Student: The target is holo-[acyl-carrier-protein] synthase: MKGRGIRGIGIDLVENDRMEAVIERWGARFKDKVFSPAEQAYCDSKGFPAQHYAGRFAIKEAVTKALGTGMGPLVAWRDIEVERDENTGAPSVRLSPRVRRMIGSGEILVSLSHTRRYAVAQALWIAPASRQRGGSRN

The starting nanobody, numbered sequentially along its chain, is: EVQLVESGGGLVQPGGSLRLSCVGSGRTSFIIYTGWYRQAPGQEPEFLARIIFSGSTKYADSVKGRFTISRDLAKSTVYLQMDYLKPEDTAVYYCNAESLSQPPDAWGQGTQVTVSS

Predicted structure:
């Protein structure tokens, strides 16, 4: 990341058992609001789906914190798709066109770790590799 | 940390109306649940109403038909519209929010509602 500025950072922590309880209680109403069909298929294929749902939830929250928006009118849950590198298993995010426009040629990097109880995610918003573009004006 | 701030309390005559607001500030998190509670001196806290992420609402029997919970997602605000207020509605009103992220729960400091002539 030589010569690139960090524009924002986010971290989020989610309890796996709480995610499991939410999924049990509200099922598809919750899952469809937050997760794409592809994300659900991935998580549902796992032995402990709630852990993987918690991870993707934590990534999405961390991304919105790094952007400084939170989840809401500017960035919705479905604007952020969590993907997995087939070779390394590392998570990445694919952004909807409207969120991509917010960051231009910048990048969002994510990392995820979890235990039996928790998922924790971090997100970094990285500026383009160049001097900071012209300063803001009034 | 998410902070909740209630506002809209005050003194009102019996039969009057008030609209309470619960504004979330600080880090933004997905909110599963926002609820309203009240506590009068010497009494246990009482659940009044809640709204969840889907927009679904639930009311305590004691306020059904008089109180309405609603939200404005763009403003990160949940409202409690209170109509036909009675002296027994006098209490400190609190909002509470639950999220999947840490910290999992947040409570406001409360706003006083007094119904008297």
């Amino acid at each position: 990341m030589k010569g690139r500025g960090i524009r924002g950072i986010g971290i989020d922590l989610v309890e796996n058992d709480r995610m499991e309880a939410v999924i049990e209680r509200w099922g598809a109403r919750f899952k469809d609001k937050v997760f794409s069909p592809a994300e659900q298929a991935y998580c549902d294929s796992k032995g402990f789906p709630a852990q993987h749902y918690a991870g993707r939830f934590a990534i999405k929250e961390a991304v919105t914190k790094a952007l400084g928006t939170g989840m809401g009118p500017l960035v919705a849950w479905r604007d952020i798709e969590v993907e997995r590198d087939e070779n390394t298993g590392a998570p990445s995010v694919r952004l909807s066109p409207r969120v991509r426009r917010m960051i231009g040629s910048g990048e969002i990097l994510v990392s995820l770790s979890h235990t039996r109880r928790y998922a924790v995610a971090q997100a970094l918003w990285i500026a383009p590799a160049s001097r900071q573009r012209g300063g803001s004006r009034n | 940390e998410v902070q909740l701030v209630e506002s809209g309390g005050g003194l009102v005559q019996p039969g009057g109306s008030l609209r309470l607001s619960c504004v979330g500030s600080g880090r933004t998190s997905f909110i599963i649940y926002t609820g309203w509670y009240r506590q009068a001196p010497g009494q246990e806290p009482e659940f009044l109403a809640r709204i969840i992420f889907s927009g679904s609402t639930k009311y305590a029997d004691s306020v059904k038909g008089r109180f309405t919970i609603s939200r404005d997602l763009a403003k990160s605000t949940v409202y409690l519209q209170m109509d036909y207020l009675k002296p027994e509605d006098t209490a400190v009103y609190y909002c509470n929010a639950e999220s999947l992220s840490q910290p999992p729960d947040a409570w406001g400091q409360g706003t006083q509602v007094t119904v008297s002539s």

Tutor: The structures and binding effects we discuss may be plausible, but all are computed and none is measured.

Student: The first step is F30Y/S101H/P104L, on a binder with no reliable pose and so no contacts to name. Is the variant predicted to bind better or worse?

Tutor: Worse; predicted binding drops. These CDR1 and CDR3 edits leave the pose unsettled, so contacts can't tell us why.

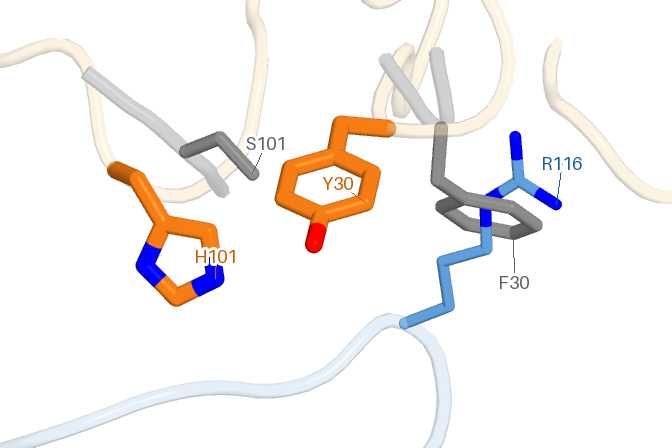
F30Y and S101H near target Arg116, with the old binder laid onto the new pose, old side chains gray, new ones orange and target residues blue. Throughout, dashed lines are the polar contacts of just the one model drawn; the discussion ignores those that don't recur across predictions.

Student: Does T28P/I32V/F53L/S54T, in CDR1 and CDR2, give better affinity than the start?

Tutor: No, poorer predicted affinity. Neither version can be placed on the target with confidence.

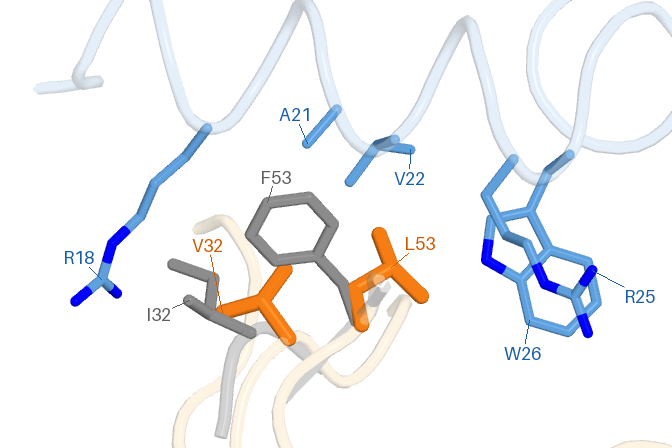
F53L and I32V near target Arg18, Val22, Arg25 and Trp26, with the old binder laid onto the new pose.

Student: Is E98Q/S101Y, both in CDR3, harmful or helpful?

Tutor: Harmful, the predictions suggest. There is still no dependable pose to explain it, and the start remains the current lead.

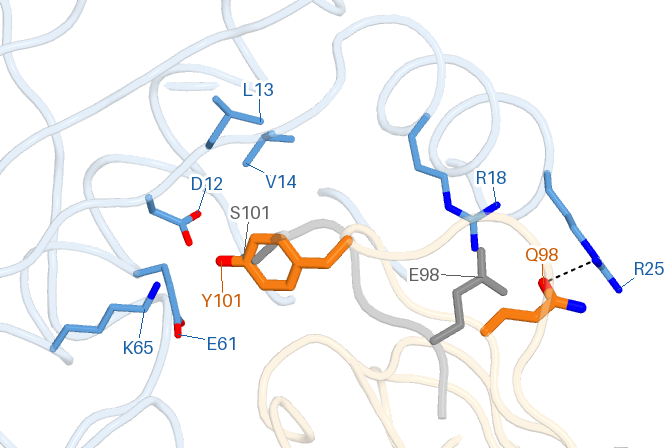
S101Y and E98Q with target residues including Asp12, Arg18, Arg25 and Glu61.

Student: With I32L/E98L/S101V/Q102E, in CDR1 and CDR3, would the binder hold on more firmly?

Tutor: No, less firmly, as modelled. Its placement stays uncertain, and no single edit can be blamed.

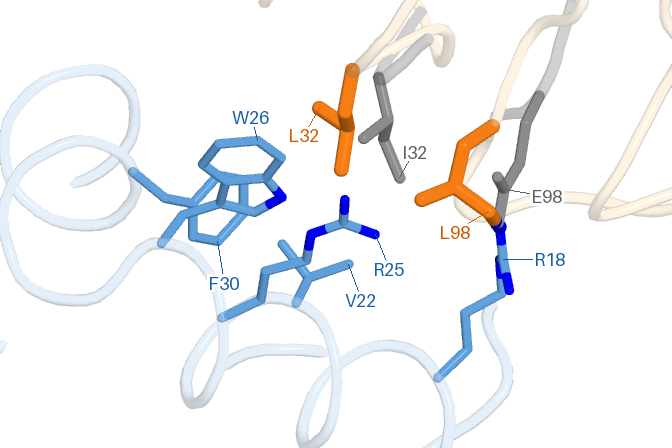
I32L and E98L with target Arg18, Val22, Arg25, Trp26 and Phe30.

Student: Does I32L/S54D/S101Y, one edit in each CDR, strengthen binding?

Tutor: Yes, it strengthens predicted binding, and a clear pose emerges. Binder Leu32 rests against target Val22 and Phe30, and binder Asp54 forms a salt bridge with target Arg29. Binder Tyr101 hydrogen-bonds to target Asp12 and Glu61 and lies against Asp12 and Phe57.

I32L and S101Y each appear in earlier losing sets, so the salt bridge may be what anchors the pose, though nothing isolates it. This becomes the current lead.

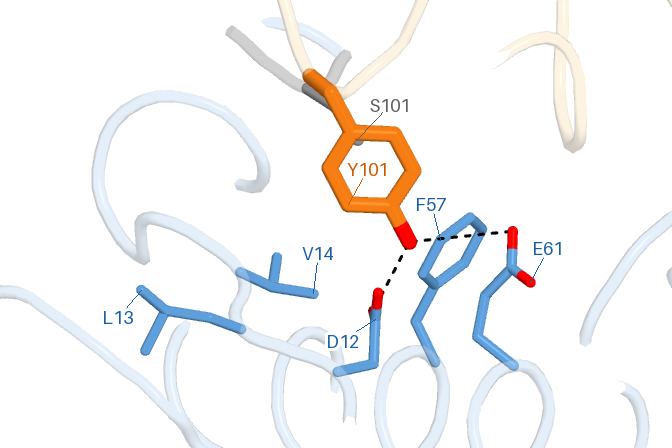
S101Y near target Asp12, Phe57 and Glu61, with the old binder laid onto the new pose.

Student: R27N/D54Y replaces that aspartate and CDR1's Arg27, which pairs with target Asp12 while close to the target's positive Lys65. Is binding better, or not?

Tutor: It's predicted to be far worse, and the pose becomes unreliable. Losing two salt bridges together probably outweighs any relief of repulsion near Lys65.

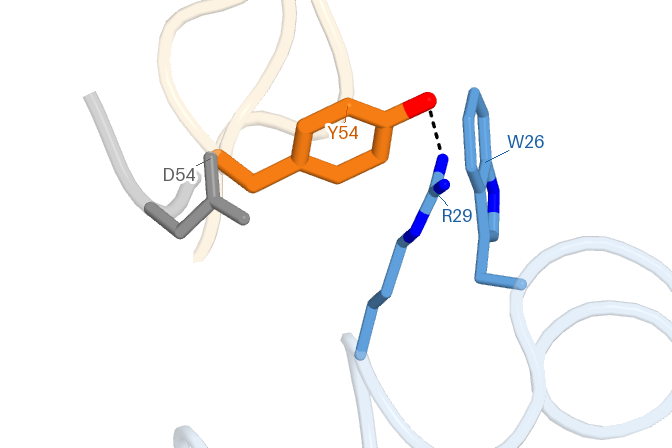
D54Y with target Trp26 and Arg29.

Student: D54P/L100F changes the same aspartate and CDR3's Leu100, which nestles among target Val14, Met19, Val22 and Phe57, its backbone hydrogen-bonded to Arg18. Better or worse than the current lead?

Tutor: Much worse in predicted binding, with no trustworthy pose. Proline can't form the salt bridge, and phenylalanine may be too bulky for the leucine's niche. Either could be responsible.

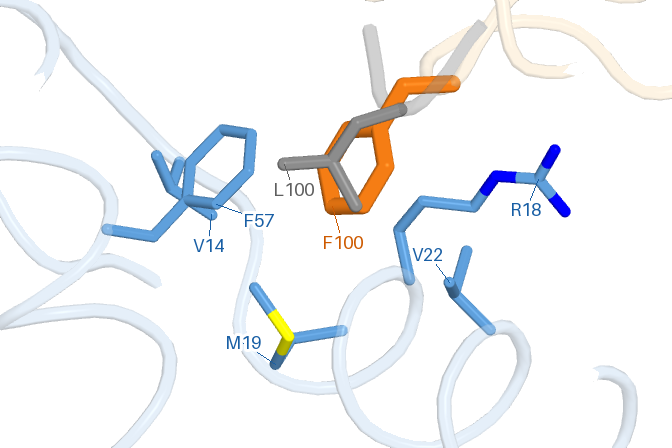
L100F with target Val14, Arg18, Met19, Val22 and Phe57.

Student: Y101S removes the binder tyrosine that touches target Asp12, Phe57 and Glu61. Does it give better affinity?

Tutor: Yes, better computed affinity, so it is carried forward. Serine keeps a hydrogen bond to Asp12, and the binder shifts. Its Ile31 now meets target Met71 and Trp77, and its Phe53 reaches Trp77 too, while its Phe30 leaves target Phe30, Val34 and Trp77. The benefit may come from this new seating more than from serine's own contact.

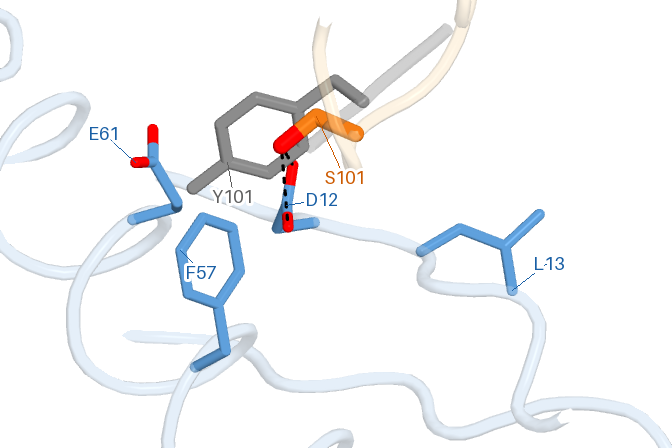
Y101S near target Asp12, Leu13, Phe57 and Glu61, with the old binder laid onto the new pose.

Student: Next is R50M/I52Y/D54W/P104D. In CDR2, Arg50 grazes target Trp26, Ile52 leans on it, and Asp54 pairs with target Arg29. CDR3's Pro104 lies against target Arg18. Harmful or helpful?

Tutor: Harmful, going by the predictions. Binder Tyr52 and Trp54 both touch Trp26, and Trp54 also meets Arg29, but binder Met50 and Asp104 make no lasting contact. The pose moves, restoring hydrophobic contacts for binder Phe30 at the expense of its neighbours Ile31 and Leu32. The added rings may not repay the lost salt bridge.

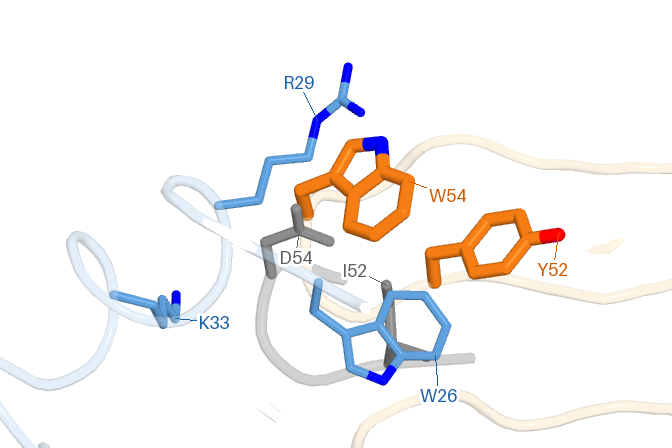
D54W and I52Y with target Trp26, Arg29 and Lys33.

Student: CDR3's Gln102 sits against target Leu13 and hydrogen-bonds to Glu15. With Q102E alone, would the binder hold on more firmly?

Tutor: No, far less firmly, as modelled. Glu102 still touches Leu13 and adds a hydrogen bond between their backbones, but it puts a negative charge beside Glu15. That repulsion is the likely cause. Elsewhere, binder Phe30 gains packing, while binder Ile31 and Phe53 lose target Trp77.

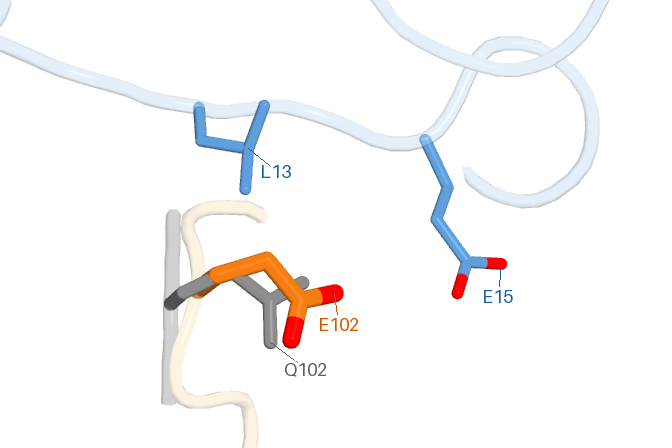
Q102E with target Leu13 and Glu15.

Student: Now I52T/S56I/E98Q/S101Y. Binder Ile52 leans on target Trp26, and binder Glu98 brushes target Arg25. The binder's Ser56 and Ser101 hydrogen-bond to target Arg29 and Asp12, respectively. Does this strengthen binding?

Tutor: Yes, predicted binding strengthens, making this the current lead. Thr52 keeps the Trp26 contact and hydrogen-bonds to Arg29, which Ile56 only skims. Gln98 hydrogen-bonds to target Arg18, and Tyr101 bonds to Asp12 and lies against target Phe57.

The pose shifts too. Binder Arg27 gains a salt bridge to Asp12 and a hydrogen bond to target Leu13's backbone, and binder Ser29 bonds to target Glu61, while binder Ile31 and Leu32 give up some packing. Since serine beats tyrosine at 101 earlier, and E98Q/S101Y loses on the starting design, these edits seem to depend on their surroundings.

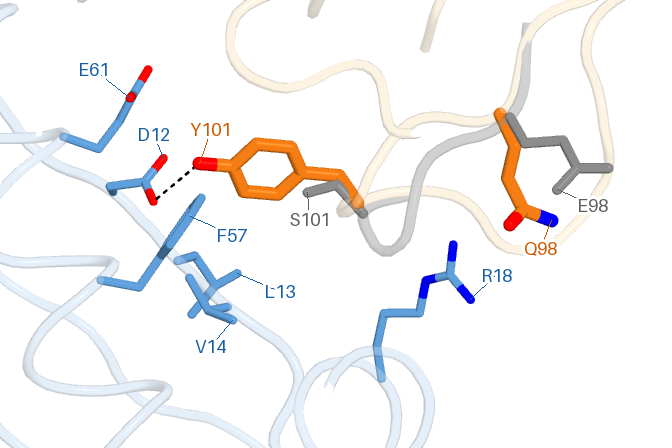
S101Y and E98Q near target Asp12, Arg18, Phe57 and Glu61, with the old binder laid onto the new pose.

Student: S29N/F53I/Q98I/Y101V alters the binder's links to target Glu61, Arg18 and Asp12, plus its Phe53, which lies among target Trp26, Arg29, Phe30 and Lys33. Is binding better, or not?

Tutor: It's expected to be far worse, and no clear pose remains. Smaller branched side chains probably can't fill the space of two aromatic rings, and neither isoleucine nor valine offers a side-chain hydrogen bond.

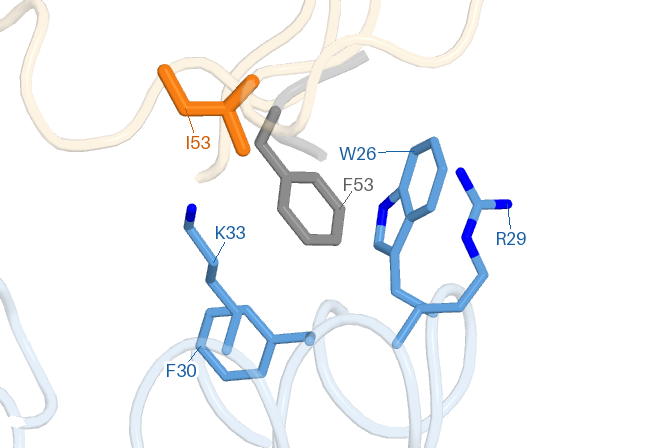
F53I near target Trp26, Arg29, Phe30 and Lys33, with the variant laid onto the earlier design's pose.

Student: Consider R27K/Y33F/Q98M. Binder Arg27 holds target Asp12 and Leu13, CDR1's Tyr33 rests on target Trp26, and binder Gln98 bonds to target Arg18. Better or worse?

Tutor: Worse; predicted binding drops sharply. Lys27 merely brushes target Lys65, Phe33 has no stable contact, and Met98 only grazes Arg18, though binder Leu100 gains contact there. Lysine keeps the charge, so arginine's reach and forked hydrogen-bonding tip may matter, but the other edits could share the blame.

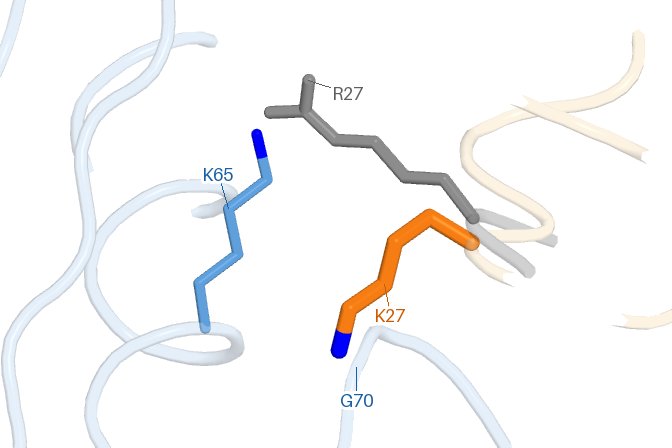
R27K near target Lys65 and Gly70, with the old binder laid onto the new pose.

Student: CDR2's Lys58 makes no consistent contact with the target. Does K58T give better affinity?

Tutor: No, about equal predicted affinity. Threonine doesn't engage the target either, which probably explains it. The current lead keeps Lys58.

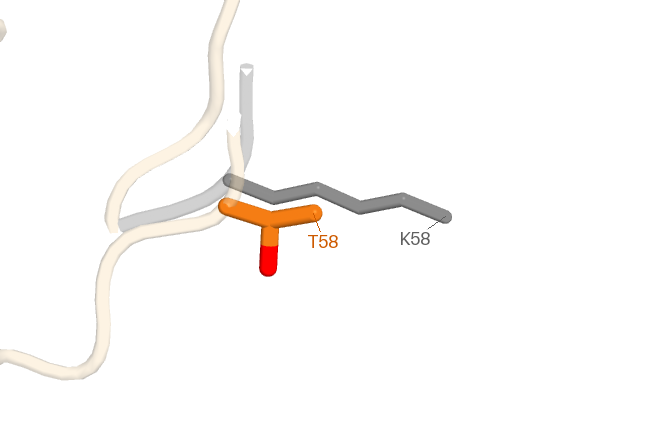
K58T, with no target residue close enough to be drawn.

Student: Binder Ser29 bonds to target Glu61, while binder Asp54 pairs with target Arg29 and binder Ile56 skims it. Is S29D/D54K/I56R harmful or helpful?

Tutor: Very harmful, the predictions suggest, and the binder can't be reliably placed. In the previous pose, these edits would put a negative charge by Glu61 and two positive charges by Arg29, so repulsion is a reasonable inference.

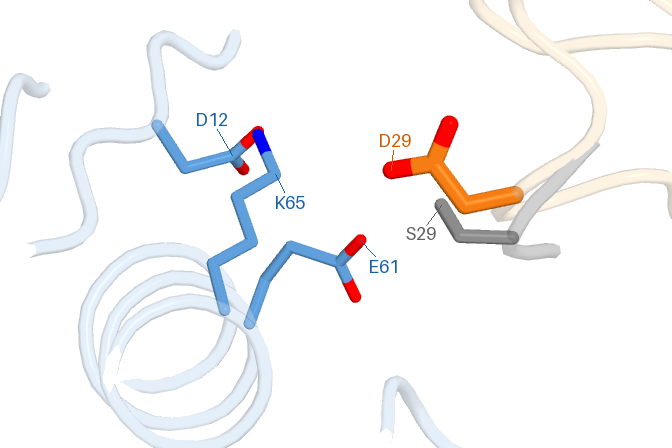
S29D near target Asp12, Glu61 and Lys65, with the variant laid onto the earlier design's pose.

Student: R27Q/D54E changes the binder's salt-bridge partners for target Asp12 and Arg29. Would it hold on more firmly?

Tutor: No, much less firmly, as computed, with the pose left uncertain. Glutamine lacks the charge to pair with Asp12, and glutamate, though still negative, may be too long for aspartate's spot. Their effects can't be separated.

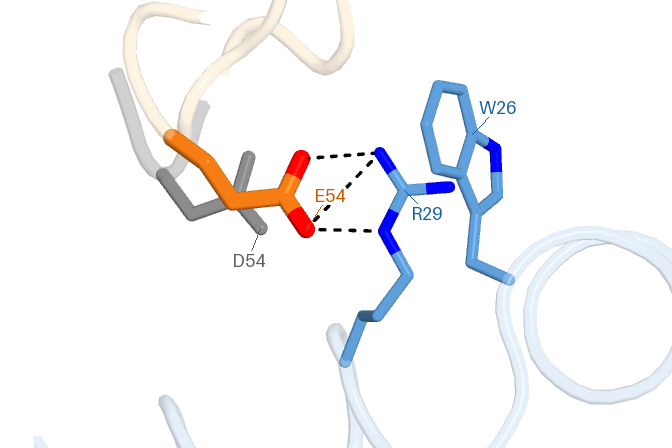
D54E with target Trp26 and Arg29.

Student: Take F30L/Q98D/Y101S. CDR1's Phe30 sits among target Phe30, Val34, Phe57 and Trp77. Binder Gln98 bonds to target Arg18, and binder Tyr101 touches target Asp12 and Phe57. Does this strengthen binding?

Tutor: No, predicted binding gets far weaker, without a dependable pose. Shrinking both rings around Phe57 may remove too much packing. Still, Y101S helps on its own in an earlier lead, so serine isn't always unfavorable there.

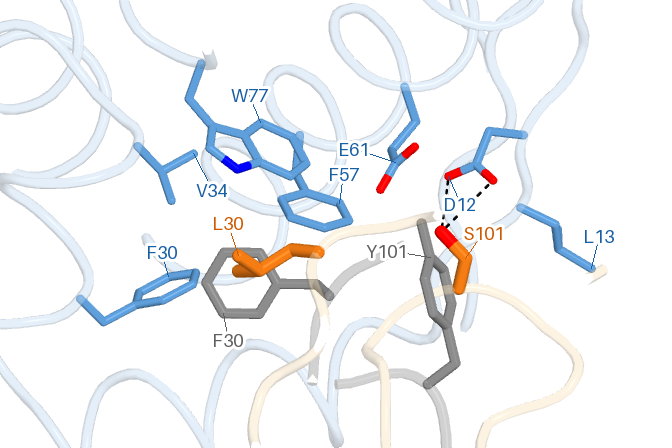
F30L and Y101S with target residues including Asp12, Phe30, Val34, Phe57 and Trp77.

Student: In the current lead, CDR3's Gln102 only brushes target Arg18, and its Pro104 has no lasting contact. Is binding better after Q102E/P104D, or not?

Tutor: Better, yes, as predicted, and both edits are kept. Glu102's backbone hydrogen-bonds to Arg18, Asp104 finds no steady partner, and binder Phe30 adds contact with target Lys33.

Q102E alone fares badly when it sits beside target Glu15, but in this pose that clash doesn't appear. Extra negative charge may suit the positive Arg18, although no salt bridge forms there and neither edit can take sole credit.

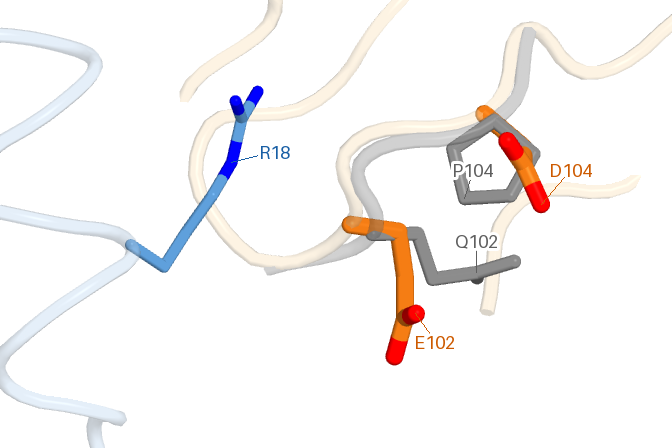
Q102E and P104D with target Arg18.

Student: Which design comes out best overall?

Tutor: That one, which has a confident modelled interface and is predicted to bind far better than the start. It carries I32L/I52T/S54D/S56I/E98Q/S101Y/Q102E/P104D: EVQLVESGGGLVQPGGSLRLSCVGSGRTSFILYTGWYRQAPGQEPEFLARITFDGITKYADSVKGRFTISRDLAKSTVYLQMDYLKPEDTAVYYCNAQSLYEPDDAWGQGTQVTVSS

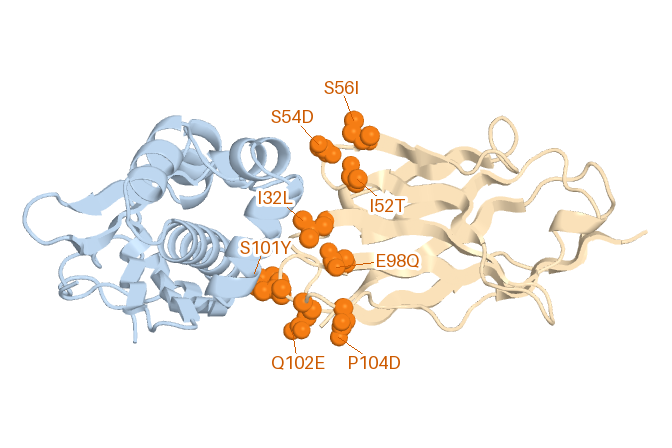
The whole final complex, with the target pale blue, the binder pale orange and side chains that differ from the start as orange spheres.

Student: So what does this target want from a binder?

Tutor: The predictions favor hydrophobic side chains against its helices. Binder Phe30 and Leu100 together cover target Met19, Val22, Phe30, Val34, Phe57 and Trp77, while binder Leu32, Tyr33, Thr52 and Phe53 gather around target Trp26.

Around that core, they favor matched charges, with binder Arg27 facing target Asp12 and binder Asp54 facing target Arg29. They also favor hydrogen-bonding side chains at binder Ser29, Thr52, Gln98 and Tyr101, for target Glu61, Arg29, Arg18 and Asp12, respectively. The CDR3 backbone holds Arg18 as well.

They disfavor replacing either salt-bridge residue, shrinking binder Phe30 or Phe53, or enlarging Leu100, though that evidence comes from combined edits. They also argue against placing an acid beside target Glu15 or Glu61, or a base beside Arg29. As binder positions 101 and 102 suggest, the side chain they favor depends on the pose it sits in.